# Interface variants of a minibinder against a bacterial thiamine-binding domain protein

The surface covered by this binder consists of an exposed β-strand edge and the helix beside it, on a bacterial thiamine-binding protein domain-containing protein. Hydrophobic side chains lie between strand and helix, with charged ones around the border. The binder, an 87-residue miniprotein, pairs its third strand with the target's strand and rests its first helix against the target's helix.

Target sequence: MMVEFSILPLGKDAHLSKYIAEAVKIVHASGIEYRLTPMGTLLVGEWEPVMAIVRQCHEAVRAQSDRVMTRIKIDDVKAAEKMPEDKIASVEKLLGFQVRK

Starting binder sequence: GSVFVSIELKKDEDGEPYYEYVFQITVMEGGKEVPDRIVVEAGVNVPPERVLGFVLDIFADRLSPEMRARMREKFNEELAAVRARHN

Predicted complex (target, then binder):
């Protein structure tokens, strides 16, 4: 199954790149198949492992922001749109490693 | 604490139907009401009960048993309503 998610801090301290980087770090360390997309992070796998990772990412961002909105798309995303290269490069610089594309 | 649930049937860019679920809780932290919101978009082939179970798991220990029951009740009401509108 495929799940795309994004986590949006709704507070005054909206450092989007920082929150994206934190979520990507968790996803990368999990070993699950993933890709960054214009809408967020696409995960590929079984329901339970995928949803556990989404939960971990939500909680990690929530721990640094009192107000979070998480958007989750549960679907077959075969025609996912290309990610802007600048955003990928910005996240990779924060992480210190390249993400899978 | 309060709970909010809404369910709407929408169509994507290709005209394929999907449900948009909005779940929000409000809890007291440091004397302040703090919201936590989850929006799920899932194809109609994804069982709505699986979506609810997943969201309840994300909210986890921030939901009292009473809040969990209220969320499930509101979810069932919203699901019935959206099904009735698009029968």
């Amino acid at each position: 199954m495929m799940v795309e998610f994004s986590i949006l801090p709704l507070g005054k301290d909206a450092h989007l790149s920082k929150y994206i980087a934190e979520a990507v770090k968790i996803v990368h360390a999990s070993g699950i198949e993933y890709r960054l997309t214009p809408m967020g992070t696409l995960l590929v796998g079984e329901w339970e492992p995928v949803m556990a990772i989404v939960r971990q990412c939500h909680e990690a961002v929530r721990a640094q922001s009192d107000r979070v909105m998480t958007r989750i798309k549960i679907d077959d995303v075969k025609a996912a749109e290309k990610m802007p290269e600048d955003k990928i490069a910005s996240v990779e610089k924060l992480l210190g490693f390249q993400v899978r594309k | 604490g309060s709970v909010f649930v809404s369910i709407e049937l929408k169509k994507d860019e290709d005209g394929e139907p999907y449900y948009e679920y909005v779940f929000q809780i409000t809890v007291m932290e440091g004397g302040k009401e703090v919201p936590d919101r989850i929006v799920v978009e899932a194809g109609v082939n994804v069982p709505p009960e699986r979506v609810l179970g997943f969201v309840l798991d994300i909210f986890a220990d921030r939901l009292s048993p009473e809040m969990r029951a209220r969320m499930r009740e509101k979810f069932n009401e919203e699901l019935a309503a959206v099904r009735a509108r698009h029968n």

All structures and changes in binding described here come from computational prediction, with no laboratory measurement. Each round makes one or more swaps in the incumbent, the best design up to that point, and compares the variant with it. Swaps are carried forward only when they improve the prediction.

## The hydrophobic face between strand and helix

Round 1 changes binder Glu29 to Gln and Phe54 to Trp. In the starting design, Glu29 forms a salt bridge with target Arg62, while Phe54, on the first helix, lies against target Met51, Val54 and Ile72. Predicted binding is essentially unchanged, and neither swap is kept. The tryptophan retains those partners and adds a hydrogen bond to the backbone of target Met51. However, the salt bridge disappears, as do the contacts of binder Val40 with target Ile72 and binder Ile58 with target His58. Gains and losses may cancel.

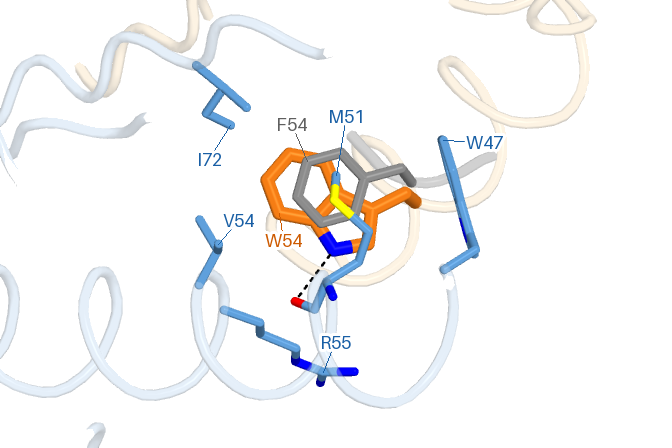
Phe54 to Trp beside target Trp47, Met51, Val54, Arg55 and Ile72, with the old side chain in gray, the new one in orange and target residues in blue. In every panel, a dashed line is a polar contact in that particular model; the text follows the consensus of the predictions, so the two can differ.

Round 2 swaps binder Ala42 to Phe, on the third strand, where the alanine touches target Ile74. The variant is predicted to bind more weakly. The ring reaches target Trp47 and Met51 as well as Ile74, but binder Val40 loses its own contact with Ile74. The larger side chain probably makes its new contacts by displacing a neighbor that already fits.

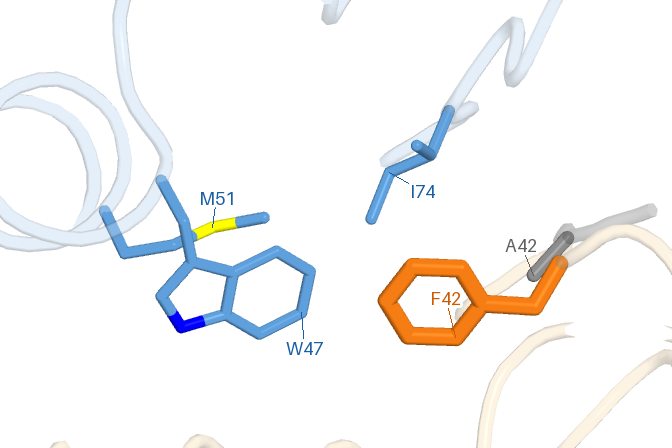
Ala42 to Phe, with target Trp47, Met51 and Ile74.

In round 3 the swap is binder Ile38 to Asn, at a strand position that only grazes target His58, Thr70 and Ile72. The predicted effect is negative. Asparagine stays in faint contact with the latter two, while binder Glu29 loses its salt bridge and binder Arg37 and Val39 come away from target Met69. Asparagine favors strand geometry less than a β-branched residue does, which could explain losses spread this widely.

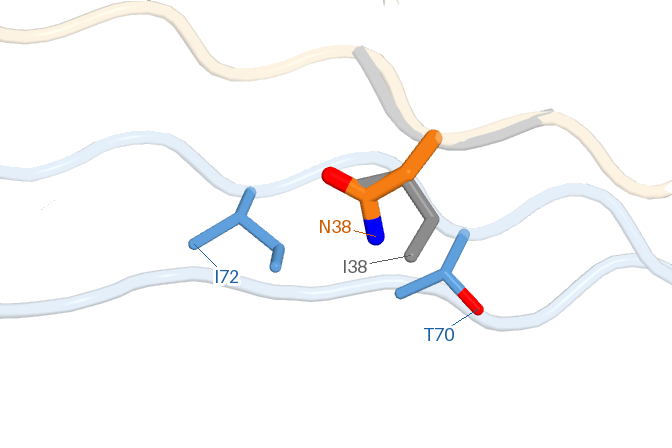
Ile38 to Asn near target Thr70 and Ile72, with the old binder superposed on the new pose.

Round 4 combines two swaps in the binder's helix, Arg50 to Phe and Phe54 to Leu. The arginine rests on target Trp47, and the original phenylalanine on target Met51, Val54 and Ile72. Together the swaps weaken predicted binding. Phe50 still meets target Trp47, and Leu54 keeps target Met51 and Ile72 but not Val54. Altered packing or the loss of the arginine's charge could be responsible; the pairing does not separate them.

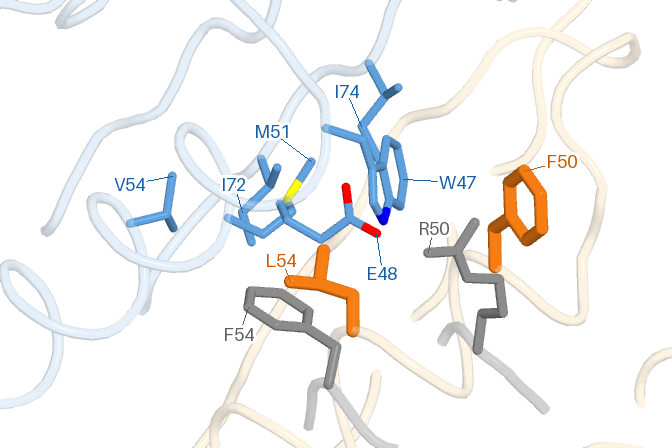
Phe54 to Leu and Arg50 to Phe among target Trp47, Glu48, Met51, Val54, Ile72 and Ile74.

Round 5 takes binder Asp57 to Asn, neutralizing a helix residue that forms a salt bridge with target Arg55. The predicted effect is neutral. The asparagine gives up the bridge and leans on target Met51 instead. Ion pairs near solvent often contribute little because water competes for both partners, and that may apply here.

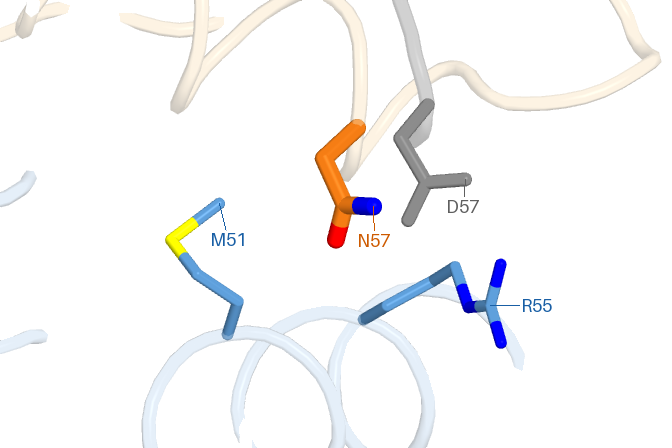
Asp57 to Asn, with target Met51 and Arg55.

Round 6 changes binder Ile38 to Thr, again replacing the isoleucine that brushes target His58, Thr70 and Ile72. This variant is predicted to bind about as well as the incumbent. The same light contacts persist, although binder Val39 parts from target Met69. Threonine is polar like asparagine but β-branched like isoleucine, so the position seems to depend more on shape and strand preference than on hydrophobicity.

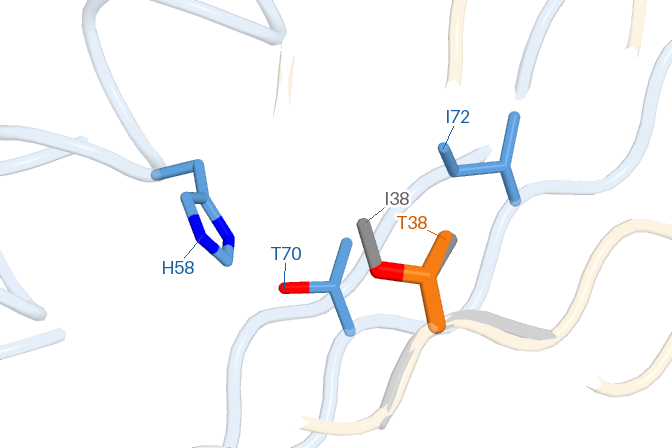
Ile38 to Thr near target His58, Thr70 and Ile72, with the old binder superposed on the new pose.

Round 7 pairs binder Val46 to Phe with Arg50 to Val. Both original residues touch target Trp47, and Val46, in a loop, also touches target Ile74. Predicted binding holds level. Phe46 leaves the tryptophan and lies against target Met1, Ile74 and Asp76, while Val50 maintains contact with Trp47. This end of the interface appears to accept more than one packing arrangement.

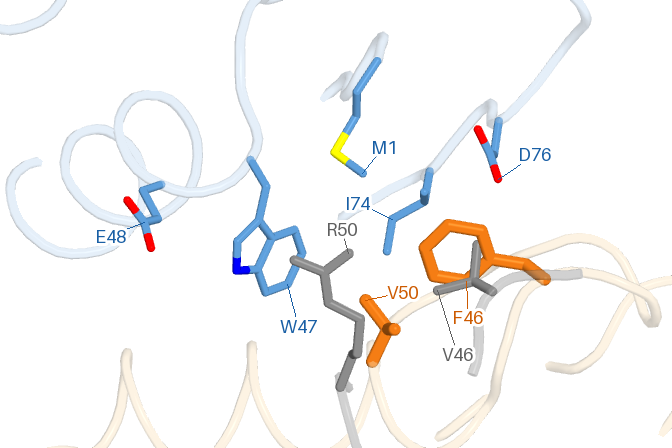
Val46 to Phe and Arg50 to Val, with target Met1, Trp47, Glu48, Ile74 and Asp76.

## The paired strand and its surroundings

Round 8 swaps binder Val40 to Tyr. The valine projects from the third strand onto target Ile72 and Ile74. The predicted effect is strongly negative. Tyrosine touches the same isoleucines, and the only loss elsewhere is between binder Arg37 and target Met69, so the contacts alone do not explain so large a drop. A long aromatic side chain with a hydroxyl may fit poorly where a compact aliphatic one sits.

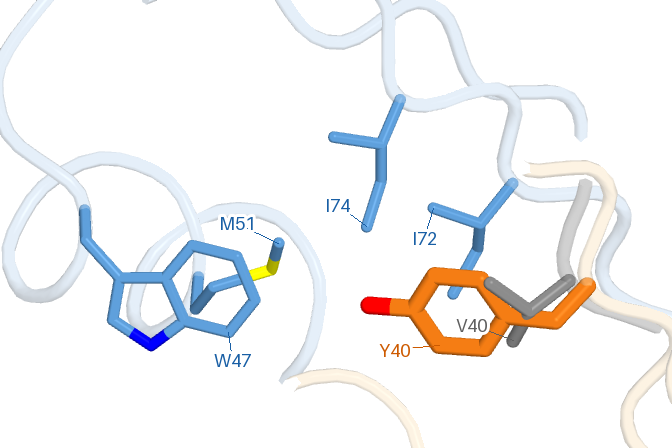
Val40 to Tyr among target Trp47, Met51, Ile72 and Ile74.

Round 9 changes binder Asp36 to Tyr. On the same strand, the aspartate hydrogen-bonds to target His58 and lies against target Arg62, forming a salt bridge with it. The variant is predicted to bind more weakly. Tyrosine touches that arginine and hydrogen-bonds to it, but both the charge pairing and the bond to the histidine are gone. A small carboxylate seems better able to serve both partners.

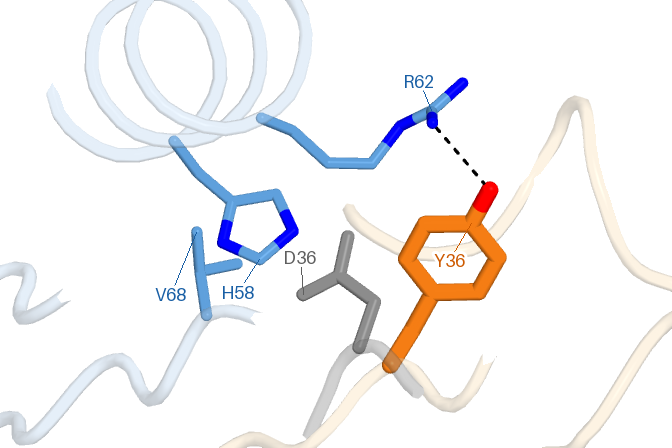
Asp36 to Tyr, with target His58, Arg62 and Val68.

Round 10 takes binder Val40 to Lys, replacing the side chain that sits on target Ile72 and Ile74. Predicted binding is far weaker. The complex cannot be modelled with confidence, so no new contacts can be assigned. A likely cause is the cost of stripping water from a charged amine to place it among hydrophobic residues.

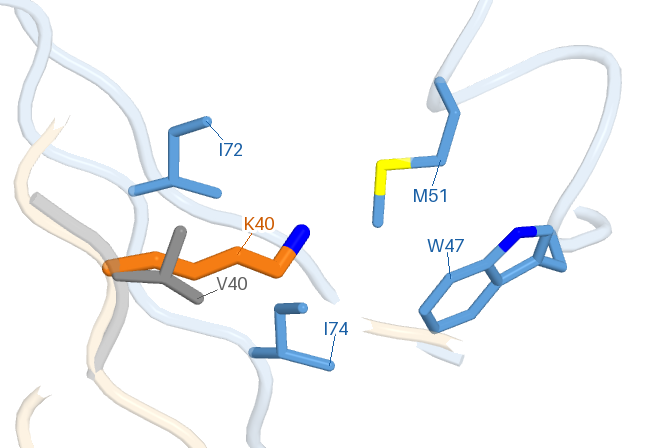
Val40 to Lys, with the variant placed on the earlier design's pose beside target Trp47, Met51, Ile72 and Ile74.

In round 11 the swap is binder Glu41 to Phe. The glutamate forms a salt bridge with target Arg71 and touches target Lys73, while its backbone hydrogen-bonds to that of target Ile72 and Ile74. The prediction shows no appreciable change. The backbone bonds survive and the ring lies along both basic side chains, although binder Val39 loses contact with target Arg71. Main-chain pairing probably matters more here than the salt bridge.

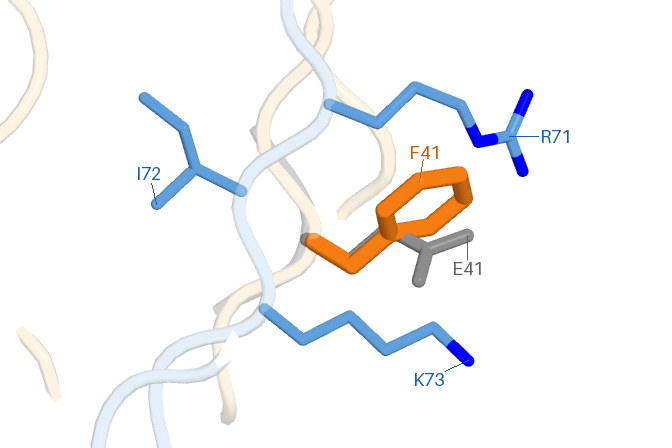
Glu41 to Phe beside target Arg71, Ile72 and Lys73, with the old binder superposed on the new pose.

Round 12 combines binder Glu20 to Lys, on the second strand, with Lys32 to Tyr, on the third. Glu20 only skims target Arg71, and Lys32 has no persistent partner. The predicted effect is neutral. Neither new residue settles against the target, and binder Val39 loses touch with target Met69. Both positions seem too peripheral in this design to matter much. The starting sequence remains the incumbent.

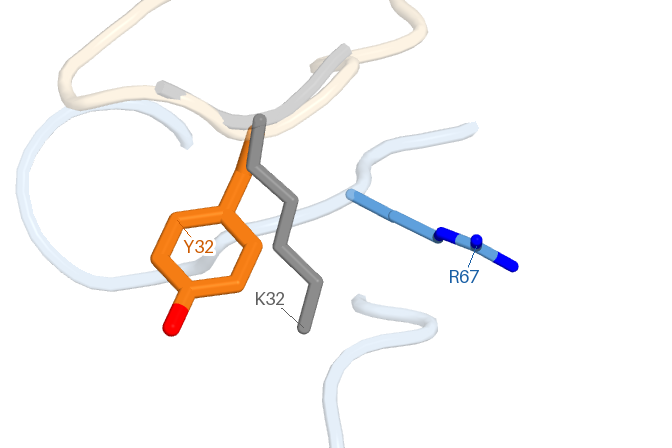
Lys32 to Tyr, with target Arg67.

Round 13 swaps binder Asp36 to Phe, replacing the carboxylate that engages target His58 and Arg62. The effect on predicted binding is negative. The ring rests on the arginine but makes no polar bond to either residue, and a new hydrogen bond from binder Asn45 to the backbone of target Asp76 does not make up the difference. Taken with the tyrosine variant, this suggests that aromatic packing is a poor substitute for the aspartate's polar interactions.

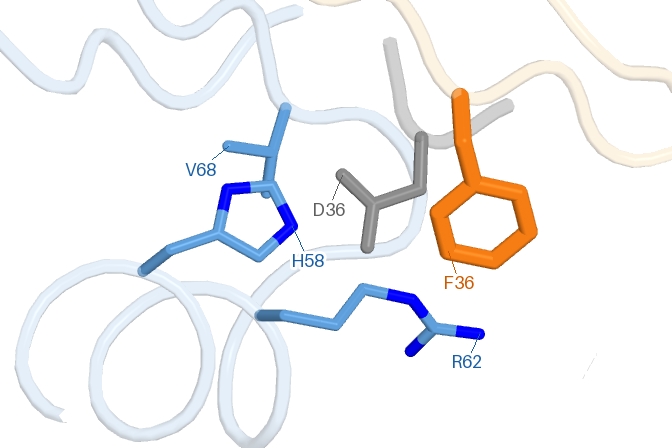
Asp36 to Phe, with target His58, Arg62 and Val68.

## The helix-to-helix contact

Round 14 changes binder Phe59 to Leu and Asp61 to Ala. Both lie in the first helix, and neither has a lasting contact with the target. The variant is predicted to bind more tightly and becomes the incumbent. Leu59 just reaches target His58, while Ala61 remains free of the target, so direct contacts explain little. Leucine and alanine both favor helices and may help this one settle, but neither swap can be credited separately.

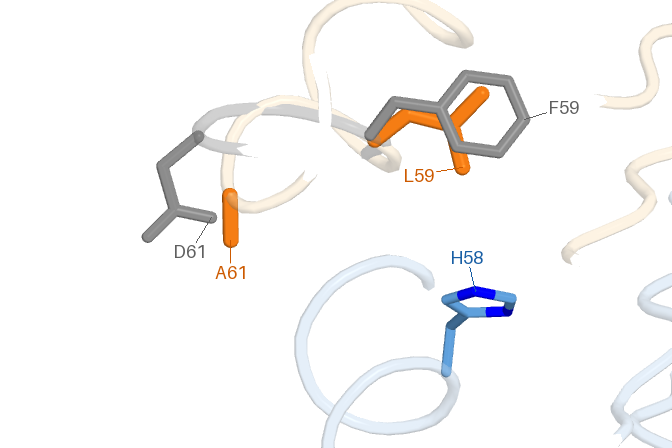
Phe59 to Leu and Asp61 to Ala, with target His58.

Round 15 takes binder Phe54 to Ala in the new incumbent, removing the ring that lies against target Met51, Val54 and Ile72. The predicted effect is positive, and the swap is carried forward. Alanine touches only Met51 of the three, and binder Asp57 loses its salt bridge with target Arg55, so the gain comes with less contact. A small, helix-favoring residue may let the binder seat more comfortably. There is no simple size trend, however: the tryptophan variant is neutral and the leucine variant unfavorable, each with a second swap and in the earlier background.

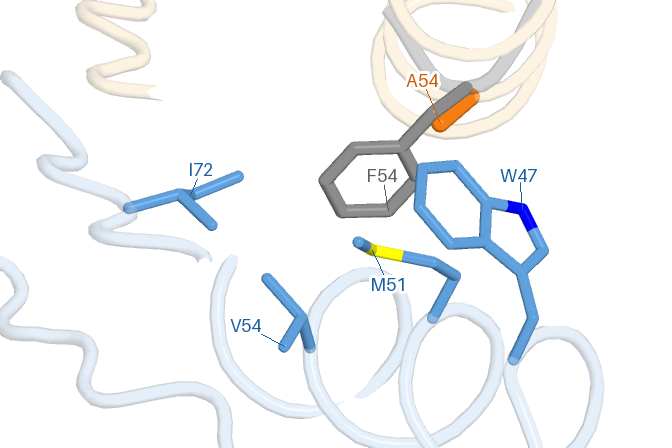
Phe54 to Ala among target Trp47, Met51, Val54 and Ile72.

## Along the third strand and the adjoining loop

Round 16 pairs binder Glu29 to Tyr with Val40 to Asp. The glutamate forms a salt bridge with target Arg62, and the valine sits on target Ile72 and Ile74. This variant is predicted to bind more weakly and is set aside. Tyr29 finds no stable partner, and Asp40 retains only target Ile72. A charge on the hydrophobic patch is the more plausible cause, given the lysine result, although the lost salt bridge may contribute.

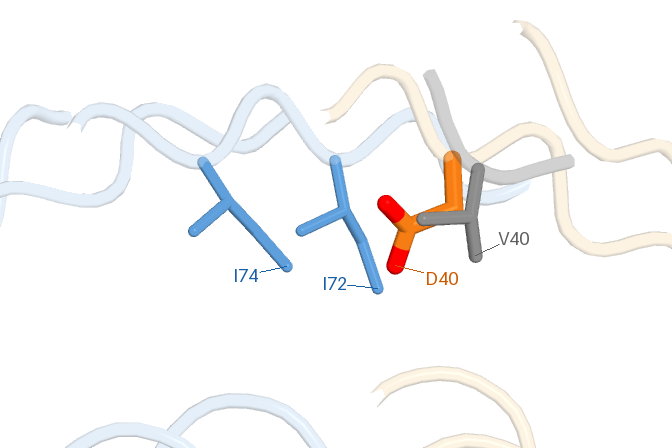
Val40 to Asp, with target Ile72 and Ile74.

Round 17 swaps binder Pro35 to Thr, early in the third strand, where the proline rests against target Arg67. Predicted binding is tighter, and the variant takes over as incumbent. Threonine keeps that contact and adds main-chain hydrogen bonds with target Asp66 and Val68, while binder Lys32 now touches target Asp66. Proline lacks a backbone amide hydrogen and restricts the chain's shape, so a strand-favoring replacement probably lets the pairing run farther.

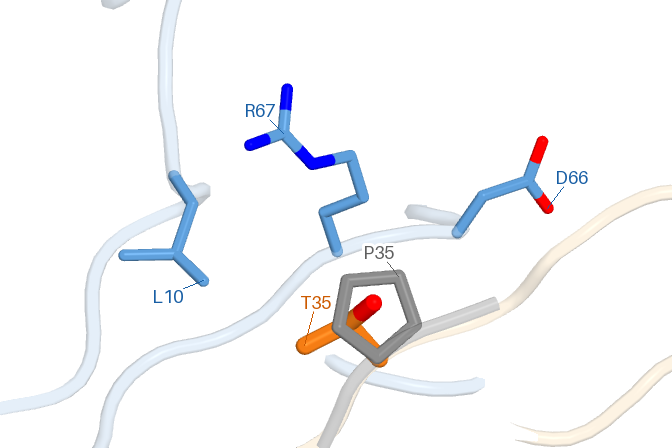
Pro35 to Thr, with target Leu10, Asp66 and Arg67.

Round 18 combines binder Tyr21 to Met with Asn45 to Ser. Tyr21, on the second strand, makes no sustained contact with the target, and Asn45, in the loop, grazes target Asp76. The predicted effect is neutral, so the incumbent stays. Methionine likewise has no partner and serine keeps the faint contact, consistent with both positions lying at or beyond the margin of the interface.

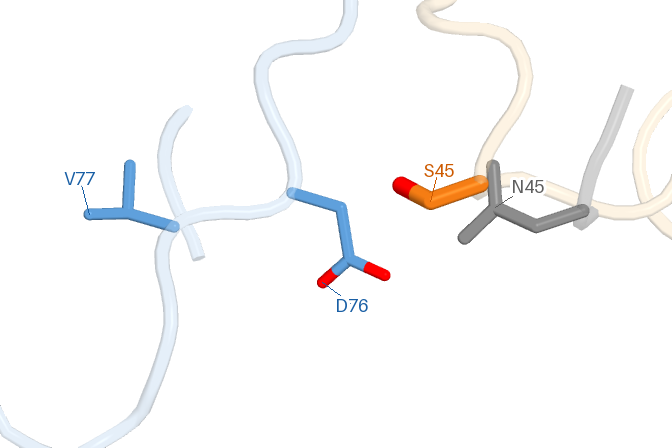
Asn45 to Ser, with target Asp76 and Val77.

Round 19 applies binder Glu41 to Phe to the current incumbent. Here the glutamate touches target Lys73 and pairs through its backbone with target Ile72 and Ile74, without a salt bridge to target Arg71. Predicted binding is about the same, and the swap is not kept. Phenylalanine preserves these interactions, while binder Val39 again parts from target Arg71. Agreement across two backgrounds supports a role mainly for the backbone.

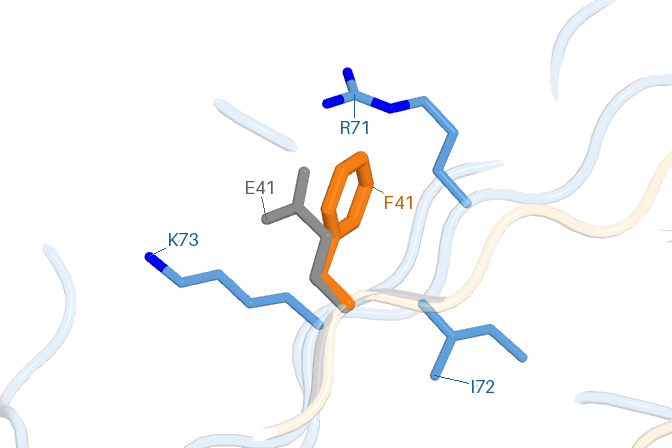
Glu41 to Phe near target Arg71, Ile72 and Lys73, with the old binder superposed on the new pose.

## The whole interface

The best design of the series is the variant from round 17, which carries Pro35 to Thr, Phe54 to Ala, Phe59 to Leu and Asp61 to Ala. It is predicted to bind far more tightly than the starting design, and its interface is modelled with confidence.

Final binder sequence: GSVFVSIELKKDEDGEPYYEYVFQITVMEGGKEVTDRIVVEAGVNVPPERVLGAVLDILAARLSPEMRARMREKFNEELAAVRARHN

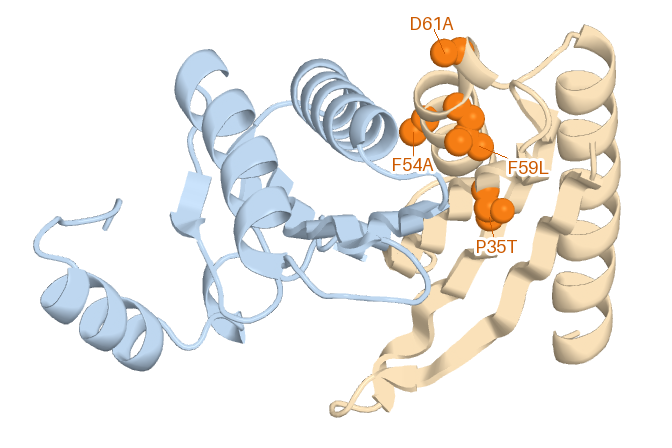
The final complex, with the target in pale blue, the binder in pale orange and side chains that differ from the start as orange spheres.

The predictions favor a binder that offers an uninterrupted strand to the target's edge from Asp66 to Ile74. Binder Thr35, Arg37, Val39 and Glu41 supply the backbone hydrogen bonds. Position 35 does better with threonine than with proline, position 38 accepts β-branched isoleucine or threonine but suffers with asparagine, and position 41 tolerates either glutamate or phenylalanine.

Among side chains, the predictions favor a compact hydrophobic residue at binder position 40, where valine meets target Ile72 and Ile74, and a small one at position 42. At position 36 they favor aspartate, which engages both target His58 and Arg62. On the binder's helix, alanine is preferred to phenylalanine at position 54, opposite target Met51, and Leu59 and Ala61 are favored as a pair. Binder Val46 and Arg50 cover target Trp47, and binder Ile58 lies against target Arg55 and His58. Salt bridges line the rim, including binder Asp14 with target Lys78, binder Lys32 with target Asp66 and binder Arg50 with target Glu48, though their individual value is untested.

The changes to avoid, on these predictions, are bulk or charge at binder position 40 above all, followed by aromatic rings at positions 36 and 42 and poor strand formers along the paired edge. Larger side chains bring no predicted gain at the hydrophobic positions tried, where the modelled target favors modest side chains beside a well-paired backbone.